Engineer: The site on this bacterial ChsH2 C-terminal OB-fold domain-containing protein mixes greasy side chains with polar groups and exposed backbone. How does a small helical binder cover the former without stranding the latter?

Analyst: We can compare swaps, with one caveat. Every structure and binding effect here comes from a computer prediction, not a laboratory measurement.

Engineer: The target is: MSIQANYLGMPLSIDELDQENLAYFAHCARHDFQLQKCDDCGLLRYPPTTGCPWCASPRATWTPVEGRGEVHSYVEVHHAIQPAFKAHTPYMVLLVDLDTQKGQPSETEALRVVGNLTTPDGALAPPDLVRQIGIGTRVRMVFSDVADALSLPQWTIDGAALQPTRPWRYPQE

The starting binder, of 74 residues, is: GGEVSDEDLEDFDAFLESMPKNMPPGPDKGKDRKKELKKLMKEFRKMFKYYYENGPSNMYFLLMRMAQMLLQFR

Computed backbone of the complex, before any changes:
Amino acid sequence: MSIQANYLGMPLSIDELDQENLAYFAHCARHDFQLQKCDDCGLLRYPPTTGCPWCASPRATWTPVEGRGEVHSYVEVHHAIQPAFKAHTPYMVLLVDLDTQKGQPSETEALRVVGNLTTPDGALAPPDLVRQIGIGTRVRMVFSDVADALSLPQWTIDGAALQPTRPWRYPQE
Amino acid sequence: GGEVSDEDLEDFDAFLESMPKNMPPGPDKGKDRKKELKKLMKEFRKMFKYYYENGPSNMYFLLMRMAQMLLQFR
């Protein structure tokens, strides 16, 4: 049966036929960050897929990965699409360069994982925290628990890491 | 869900336009990438409308995946 949850008033579901996402989120529900590692080319990948995007192998092994990295790019969302998020703008979506497998197989195809910016306990970050984010900010993975069987991997500022002095921010236009 | 409204499409277009237009200085900013990006955004608009009308409980995951692809595309 599919997974059903509610996040900030939004219904969420994962289809029972979406086996790769079900497996990914089963690990997340235990607060384990794991990614598929291709059994043939050895590359880790995200998002979950049935075959390797580089060599087409149908075989992969779920592999624990350290949830740490730095902000590669971000969007500060001021125009929320879902009514539930309209009360939380601006909110942040981060694309994080993982420390694991950094820059491989190439800069354009490097291992990167999207998530919202949160507080350390997994709550959506307030605007003041949003404004602290820039390119290169060090982050670590935390989980927003939205149901017994569903936890969303998210990013929080890594308070133990050495942070860039003035992380670059996109110009306003 | 119900049918997507013009206001919902305007909100989606604003979400897409909030994506950064510039990256920090770097070597690879080809003009063909801009055309590819525009084609991708058109496909995302179609997917947004489809999921809004047929599978709204997937919308959070869809939007996060779209953001991943757009941010990584740059």

The first trial is N22H. Binder N22, in helix 1, only grazes target Y170 and P171. Is the variant a tighter or looser binder than the start?

Analyst: Tighter, in the prediction. H22 lies against target E76 and H78 and forms a backbone-to-backbone hydrogen bond with E76. The ring probably helps seat this end of the helix against the target strand. This becomes the best design so far.

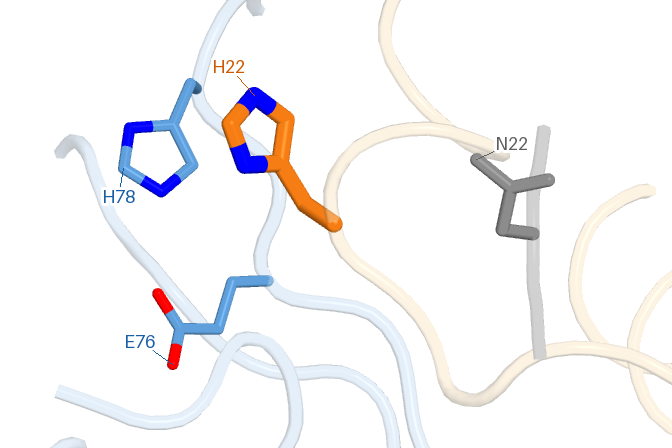
N22H beside target E76 and H78, with the old side chain gray, the new one orange and target residues blue. Dashes in these pictures mark polar contacts in a single prediction; a bond that most other predictions lack is treated as absent in the text.

Engineer: Next is M19L, in helix 1, where methionine rests on target V75. Does it bind more or less avidly than the best design so far?

Analyst: Equally avidly, as modelled. Leucine also rests on V75, so either greasy side chain seems adequate. The swap is not kept.

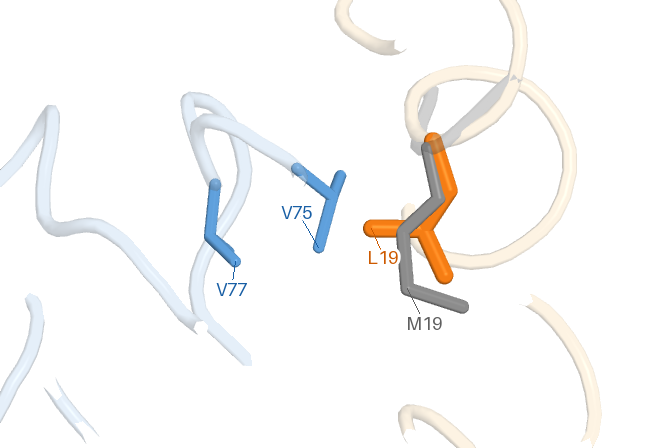
M19L with target V75 and V77.

Engineer: Does K21M make the binder stick better? That helix 1 lysine just brushes target Y170.

Analyst: No, predicted binding is worse. Methionine finds no steady partner, and binder D11 and F15 lose contact with target H79. An exposed position may suit a charge better, though the contacts don't show why the effect travels. We keep lysine.

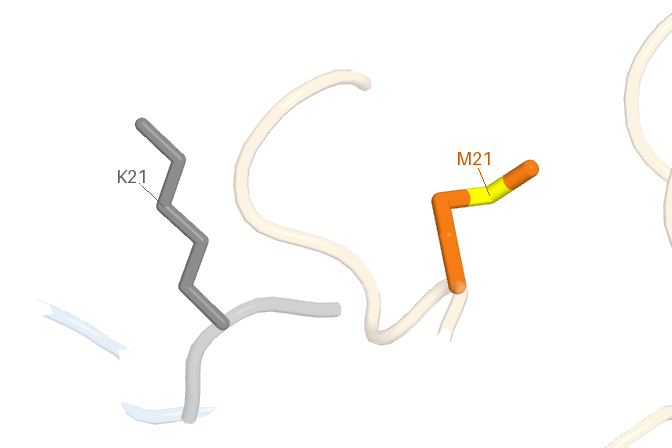
K21M, with no target residue close enough to draw.

Engineer: Now F15A, S57Q, L63F and R65K together. In helix 1, F15 covers target V77, H79 and I81. In helix 3, S57 meets target P11, L12 and S13, L63 meets I81 and Q82, and R65 meets P47. Which way does binding move?

Analyst: Downward, by prediction. A15 no longer reaches target V77, and K65 leaves P47. Q57 keeps the serine's contacts, while F63 touches V77 and I81. Lost packing is a plausible cause, but no swap can be singled out, and none is kept.

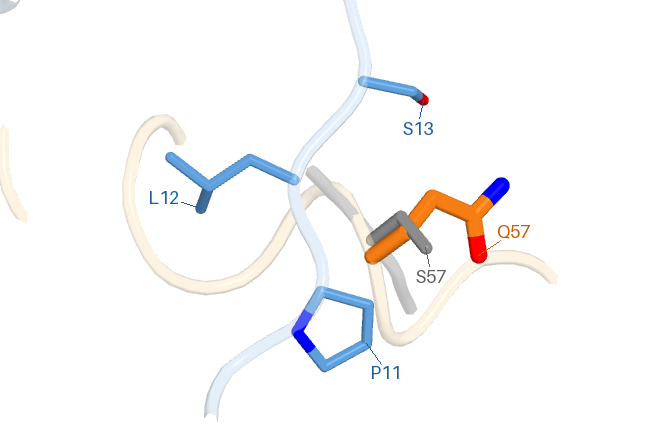
S57Q with target P11, L12 and S13.

Engineer: Take S57G alone. Besides packing, that serine bonds backbone to backbone with target S13. What affinity change is expected?

Analyst: None to speak of is expected. Glycine gives up the packing but keeps the hydrogen bond, suggesting that the main chain matters most here. Serine stays.

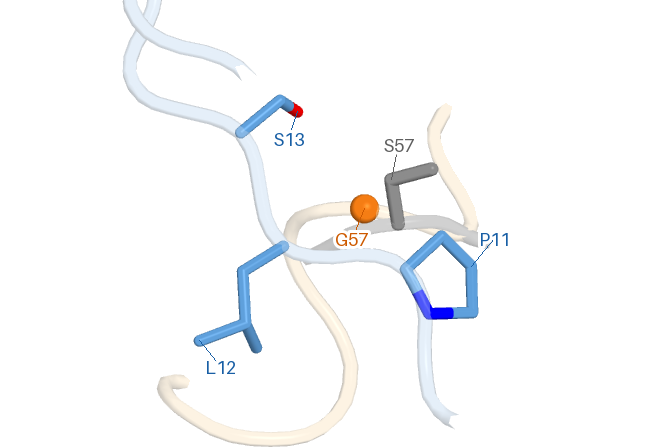
S57G with target P11, L12 and S13.

Engineer: Consider F15Y, M19L, G55K and L63F. F15 covers target V77, H79 and I81, M19 touches V75, and L63 touches I81 and Q82. G55, in a loop, has no steady partner. Would this improve our hit?

Analyst: Yes, it is a predicted improvement. Y15 sits on target V77 and I81, L19 on V75 and F63 on I81, while K55 stays free. Binder H22 also gains target Y170. The rings may enclose I81 better, but the credit belongs to the set: M19L was neutral alone, and L63F also appeared in a losing combination. All four enter the best design so far.

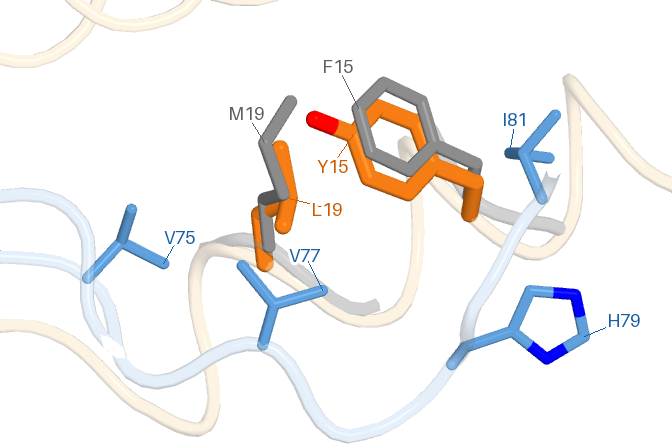
F15Y and M19L with target V75, V77, H79 and I81.

Engineer: In helix 1, try D11L, F12W, Y15Q and L19H. D11 hydrogen-bonds to target H79 and, like F12 and Y15, touches I81. Y15 also covers V77, and L19 covers V75. Tighter or looser?

Analyst: Looser, the prediction says. L11, W12 and Q15 all touch target I81, and Q15 bonds to its backbone. But the hydrogen bonds to H79 vanish, H19 leaves V75, and binder H22 lets go of target E76 and H78. Those losses probably outweigh the gains, and the set is dropped.

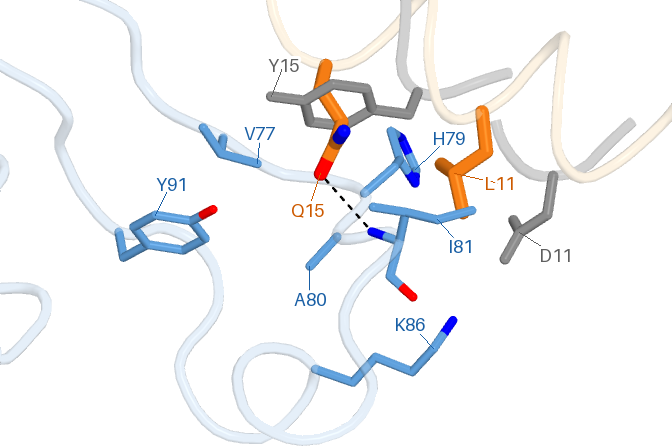
Y15Q and D11L with target V77, H79, A80, I81, K86 and Y91.

Engineer: S18D changes a helix 1 serine that hardly reaches target H79. More avid or less?

Analyst: The computed binding is about equal. Aspartate does lean on H79, but binder F12 slips off target I81, perhaps cancelling any benefit. It isn't adopted.

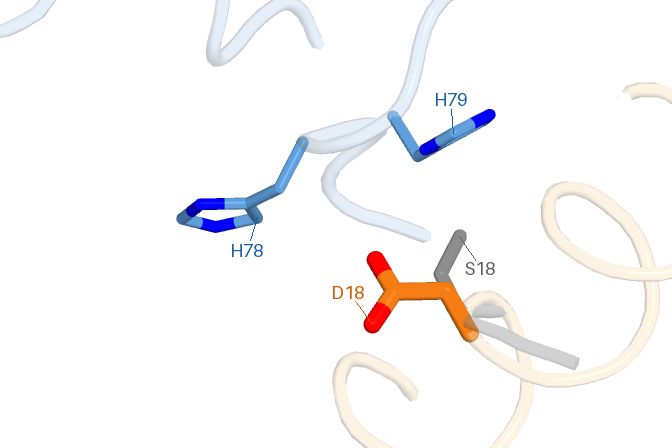
S18D with target H78 and H79.

Engineer: Do F12M, H22V, P24H and F61Q help it stick? F12 touches target I81, and H22 holds E76, H78 and Y170. P24, in a loop, nestles against target Y74, I135 and W168. F61, in helix 3, covers target L12, I14, F25 and L152.

Analyst: No, predicted binding is far worse, with no reliable placement of the binder to read contacts from. Putting a polar amide on F61's oily patch could be costly, but several anchors change at once. We discard all four.

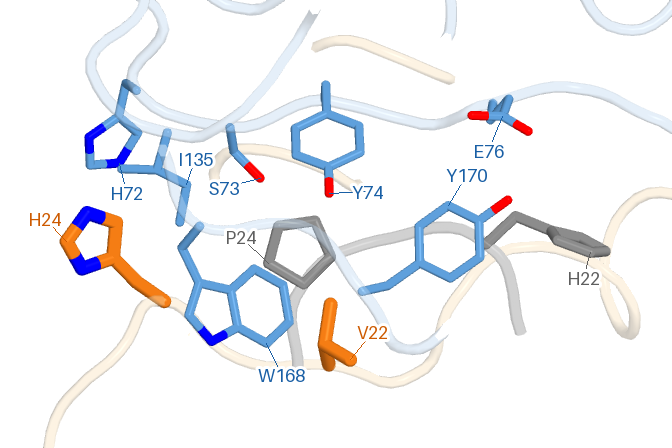
H22V and P24H near target Y74, E76, I135, W168 and Y170.

Engineer: S57G returns on the current background, where serine touches target L12 and bonds to the S13 backbone. Does binding go up or down?

Analyst: The prediction shows no real shift. Glycine again preserves the backbone bond, supporting the idea that this side chain is dispensable. The best design so far stands.

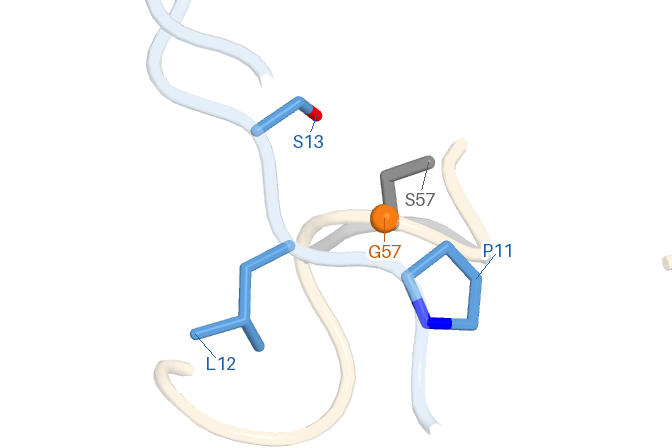
S57G with target P11, L12 and S13.

Engineer: What is expected for Y60E? This helix 3 tyrosine contacts target Y7, M10, L12, F85 and L152, and hydrogen-bonds to N116 and Q154.

Analyst: A large predicted decrease in affinity, and no trustworthy bound arrangement. Tyrosine offers a ring for the hydrophobic pocket and a hydroxyl for polar partners. Glutamate likely underfills that pocket and puts a charge where water is scarce. Tyrosine remains.

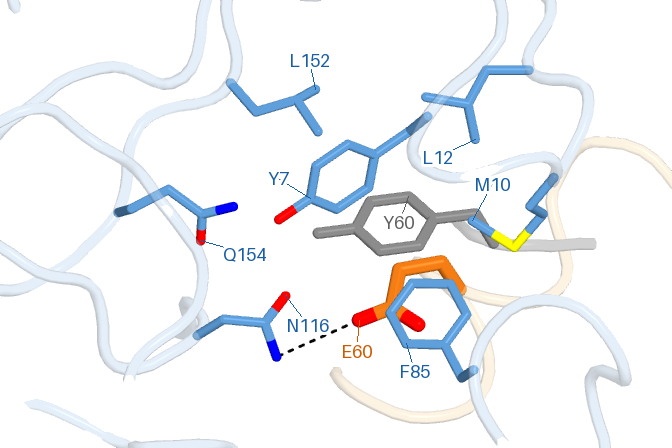
Y60E with target Y7, M10, L12, F85, N116, L152 and Q154.

Engineer: Would P56I, Q68L, L71A and R74Y improve the hit? Along helix 3, P56 skims target P11, Q68 lies on Y46 and V114, and L71 sits among S73, Y74, V75, V93 and L95. Binder R74, at the tail, has no steady contact.

Analyst: No, it is a large predicted setback, and the complex is too uncertain to interpret. Shrinking L71 could leave a cavity, and leucine at 68 loses the amide that bonds to target backbone in some designs. Neither is tested alone, and nothing carries forward.

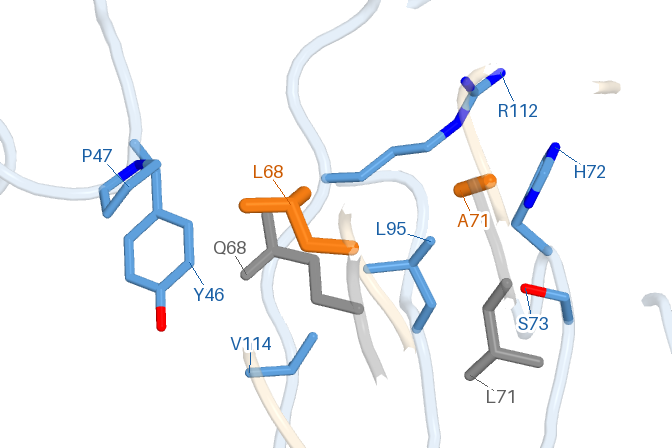
L71A and Q68L with target Y46, P47, H72, S73, L95, R112 and V114.

Engineer: N58Q lengthens a helix 3 side chain that hydrogen-bonds to the backbone of target S13. Tighter or looser?

Analyst: Looser, as modelled. Glutamine loses that bond and rests on target D15, while binder H22 comes away from target E76 and H78. The extra carbon probably carries the amide past its partner. Asparagine stays.

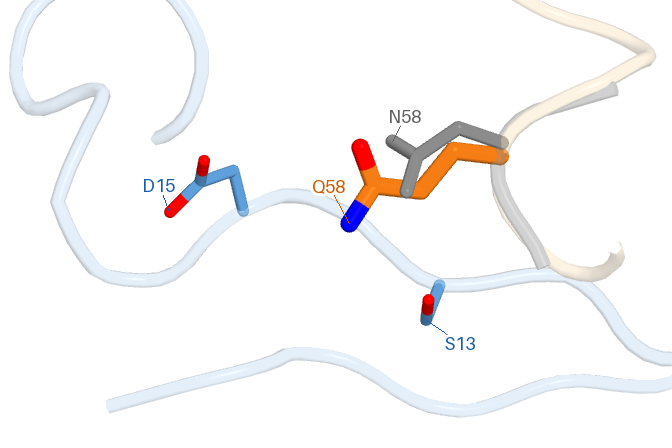
N58Q with target S13 and D15.

Engineer: Does Q72E bind more or less avidly? Q72, late in helix 3, touches target L95 and bonds to the T108 backbone.

Analyst: Equally avidly, by prediction. Glutamate keeps L95 and loses the hydrogen bond, which therefore seems to contribute little. We retain glutamine.

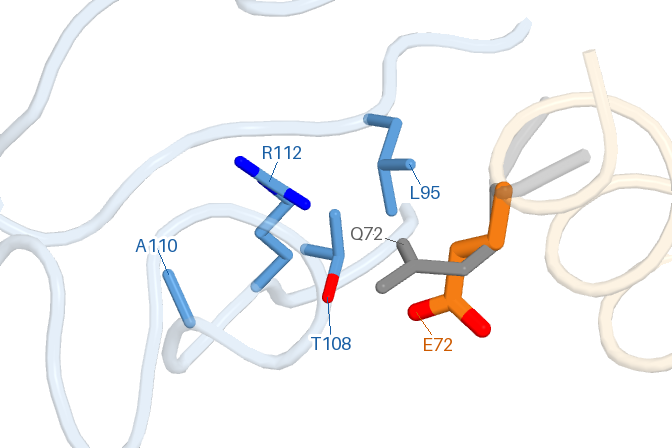
Q72E with target L95, T108, A110 and R112.

Engineer: Does it stick better with F48T, Y60N, Q72E and R74Q? F48, in helix 2, touches target I81. Y60 fills the pocket around target L12 and F85, Q72 meets L95 and T108, and binder R74 is free.

Analyst: No, computed binding is much worse, and no dependable complex emerges. Q72E was neutral alone. Losing the Y60 ring is a likely cause, given Y60E, though F48T or R74Q may contribute. The set is rejected.

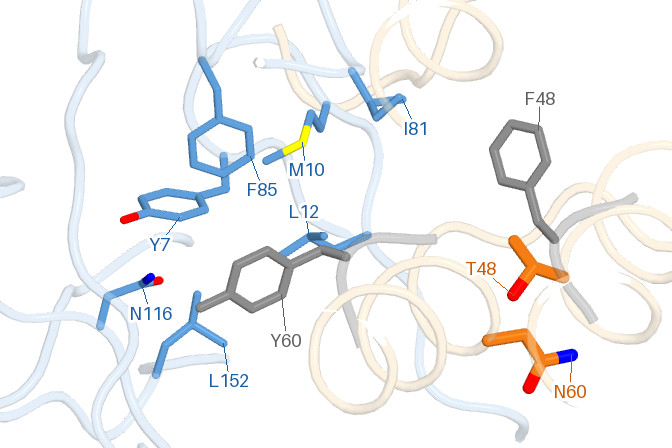
Y60N and F48T with target Y7, M10, L12, I81, F85, N116 and L152.

Engineer: With Q72M, replacing the glutamine on target L95 and T108, which way does binding move?

Analyst: Neither way, in the prediction. Methionine touches L95 without bonding to T108. Neutral, acidic and greasy chains all fare alike, so a long side chain reaching L95 may suffice. Nothing changes.

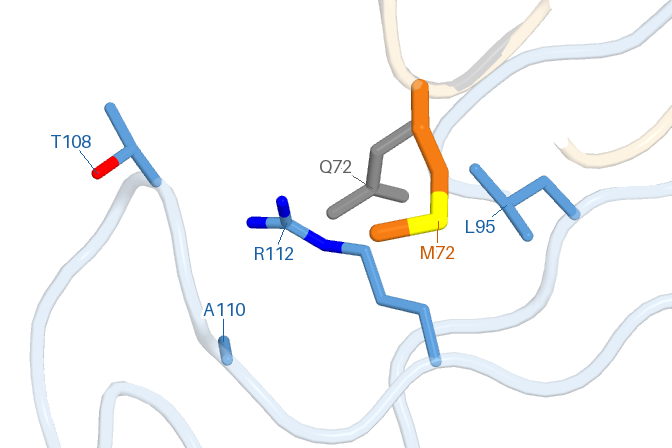
Q72M with target L95, T108, A110 and R112.

Engineer: What affinity change is expected for P24M? That loop proline fits against target Y74, I135 and W168.

Analyst: A predicted decrease. Methionine makes no lasting contact, and binder H22 loses target E76. Proline's compact ring probably both fits the aromatic patch and stiffens the loop, which greasiness alone cannot do. Proline stays.

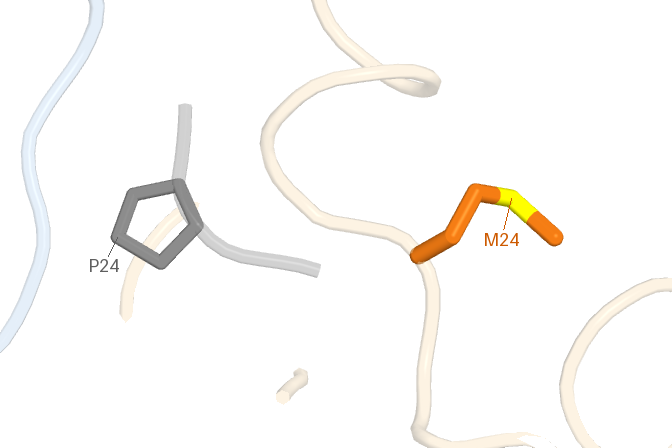
P24M, with no target residue close enough to draw.

Engineer: Which design comes out best overall?

Analyst: The one carrying F15Y, M19L, N22H, G55K and L63F. It is predicted to bind far better than the start, with a confidently modelled interface. Its sequence is: GGEVSDEDLEDFDAYLESLPKHMPPGPDKGKDRKKELKKLMKEFRKMFKYYYENKPSNMYFLFMRMAQMLLQFR

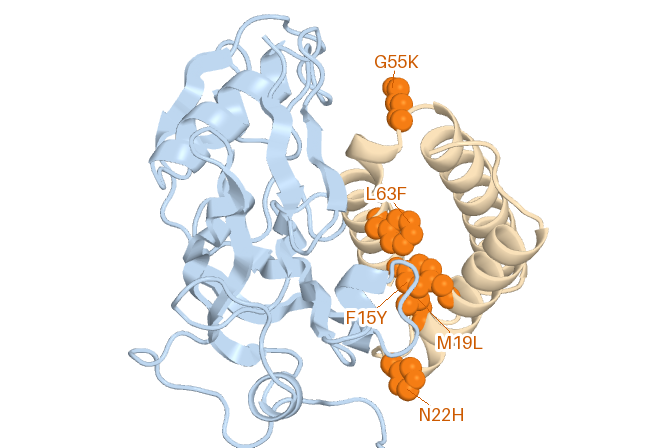
The final complex, with the target pale blue, the binder pale orange and side chains changed from the start as orange spheres.

Engineer: So what does this target want from a binder?

Analyst: The predictions favor tyrosine at binder 60, filling the pocket by target L12 and F85 while bonding to N116 and Q154. They favor histidine at 22 against target E76, proline at 24 against W168, and a short amide at 58 for the S13 backbone.

Binder F61, M64 and L71 supply further hydrophobic packing, and rings at 12, 15, 48 and 63 gather around target I81, though none of these is tested alone. Binder 18, 57 and 72 tolerate the swaps tried, and 19 takes leucine or methionine.

The predictions argue against a charged or small polar residue at binder 60, a longer amide at 58, and methionine at 21 or 24. Be wary, too, of swaps that pull binder H22 off its target strand, a loss shared by several designs with weaker predicted binding.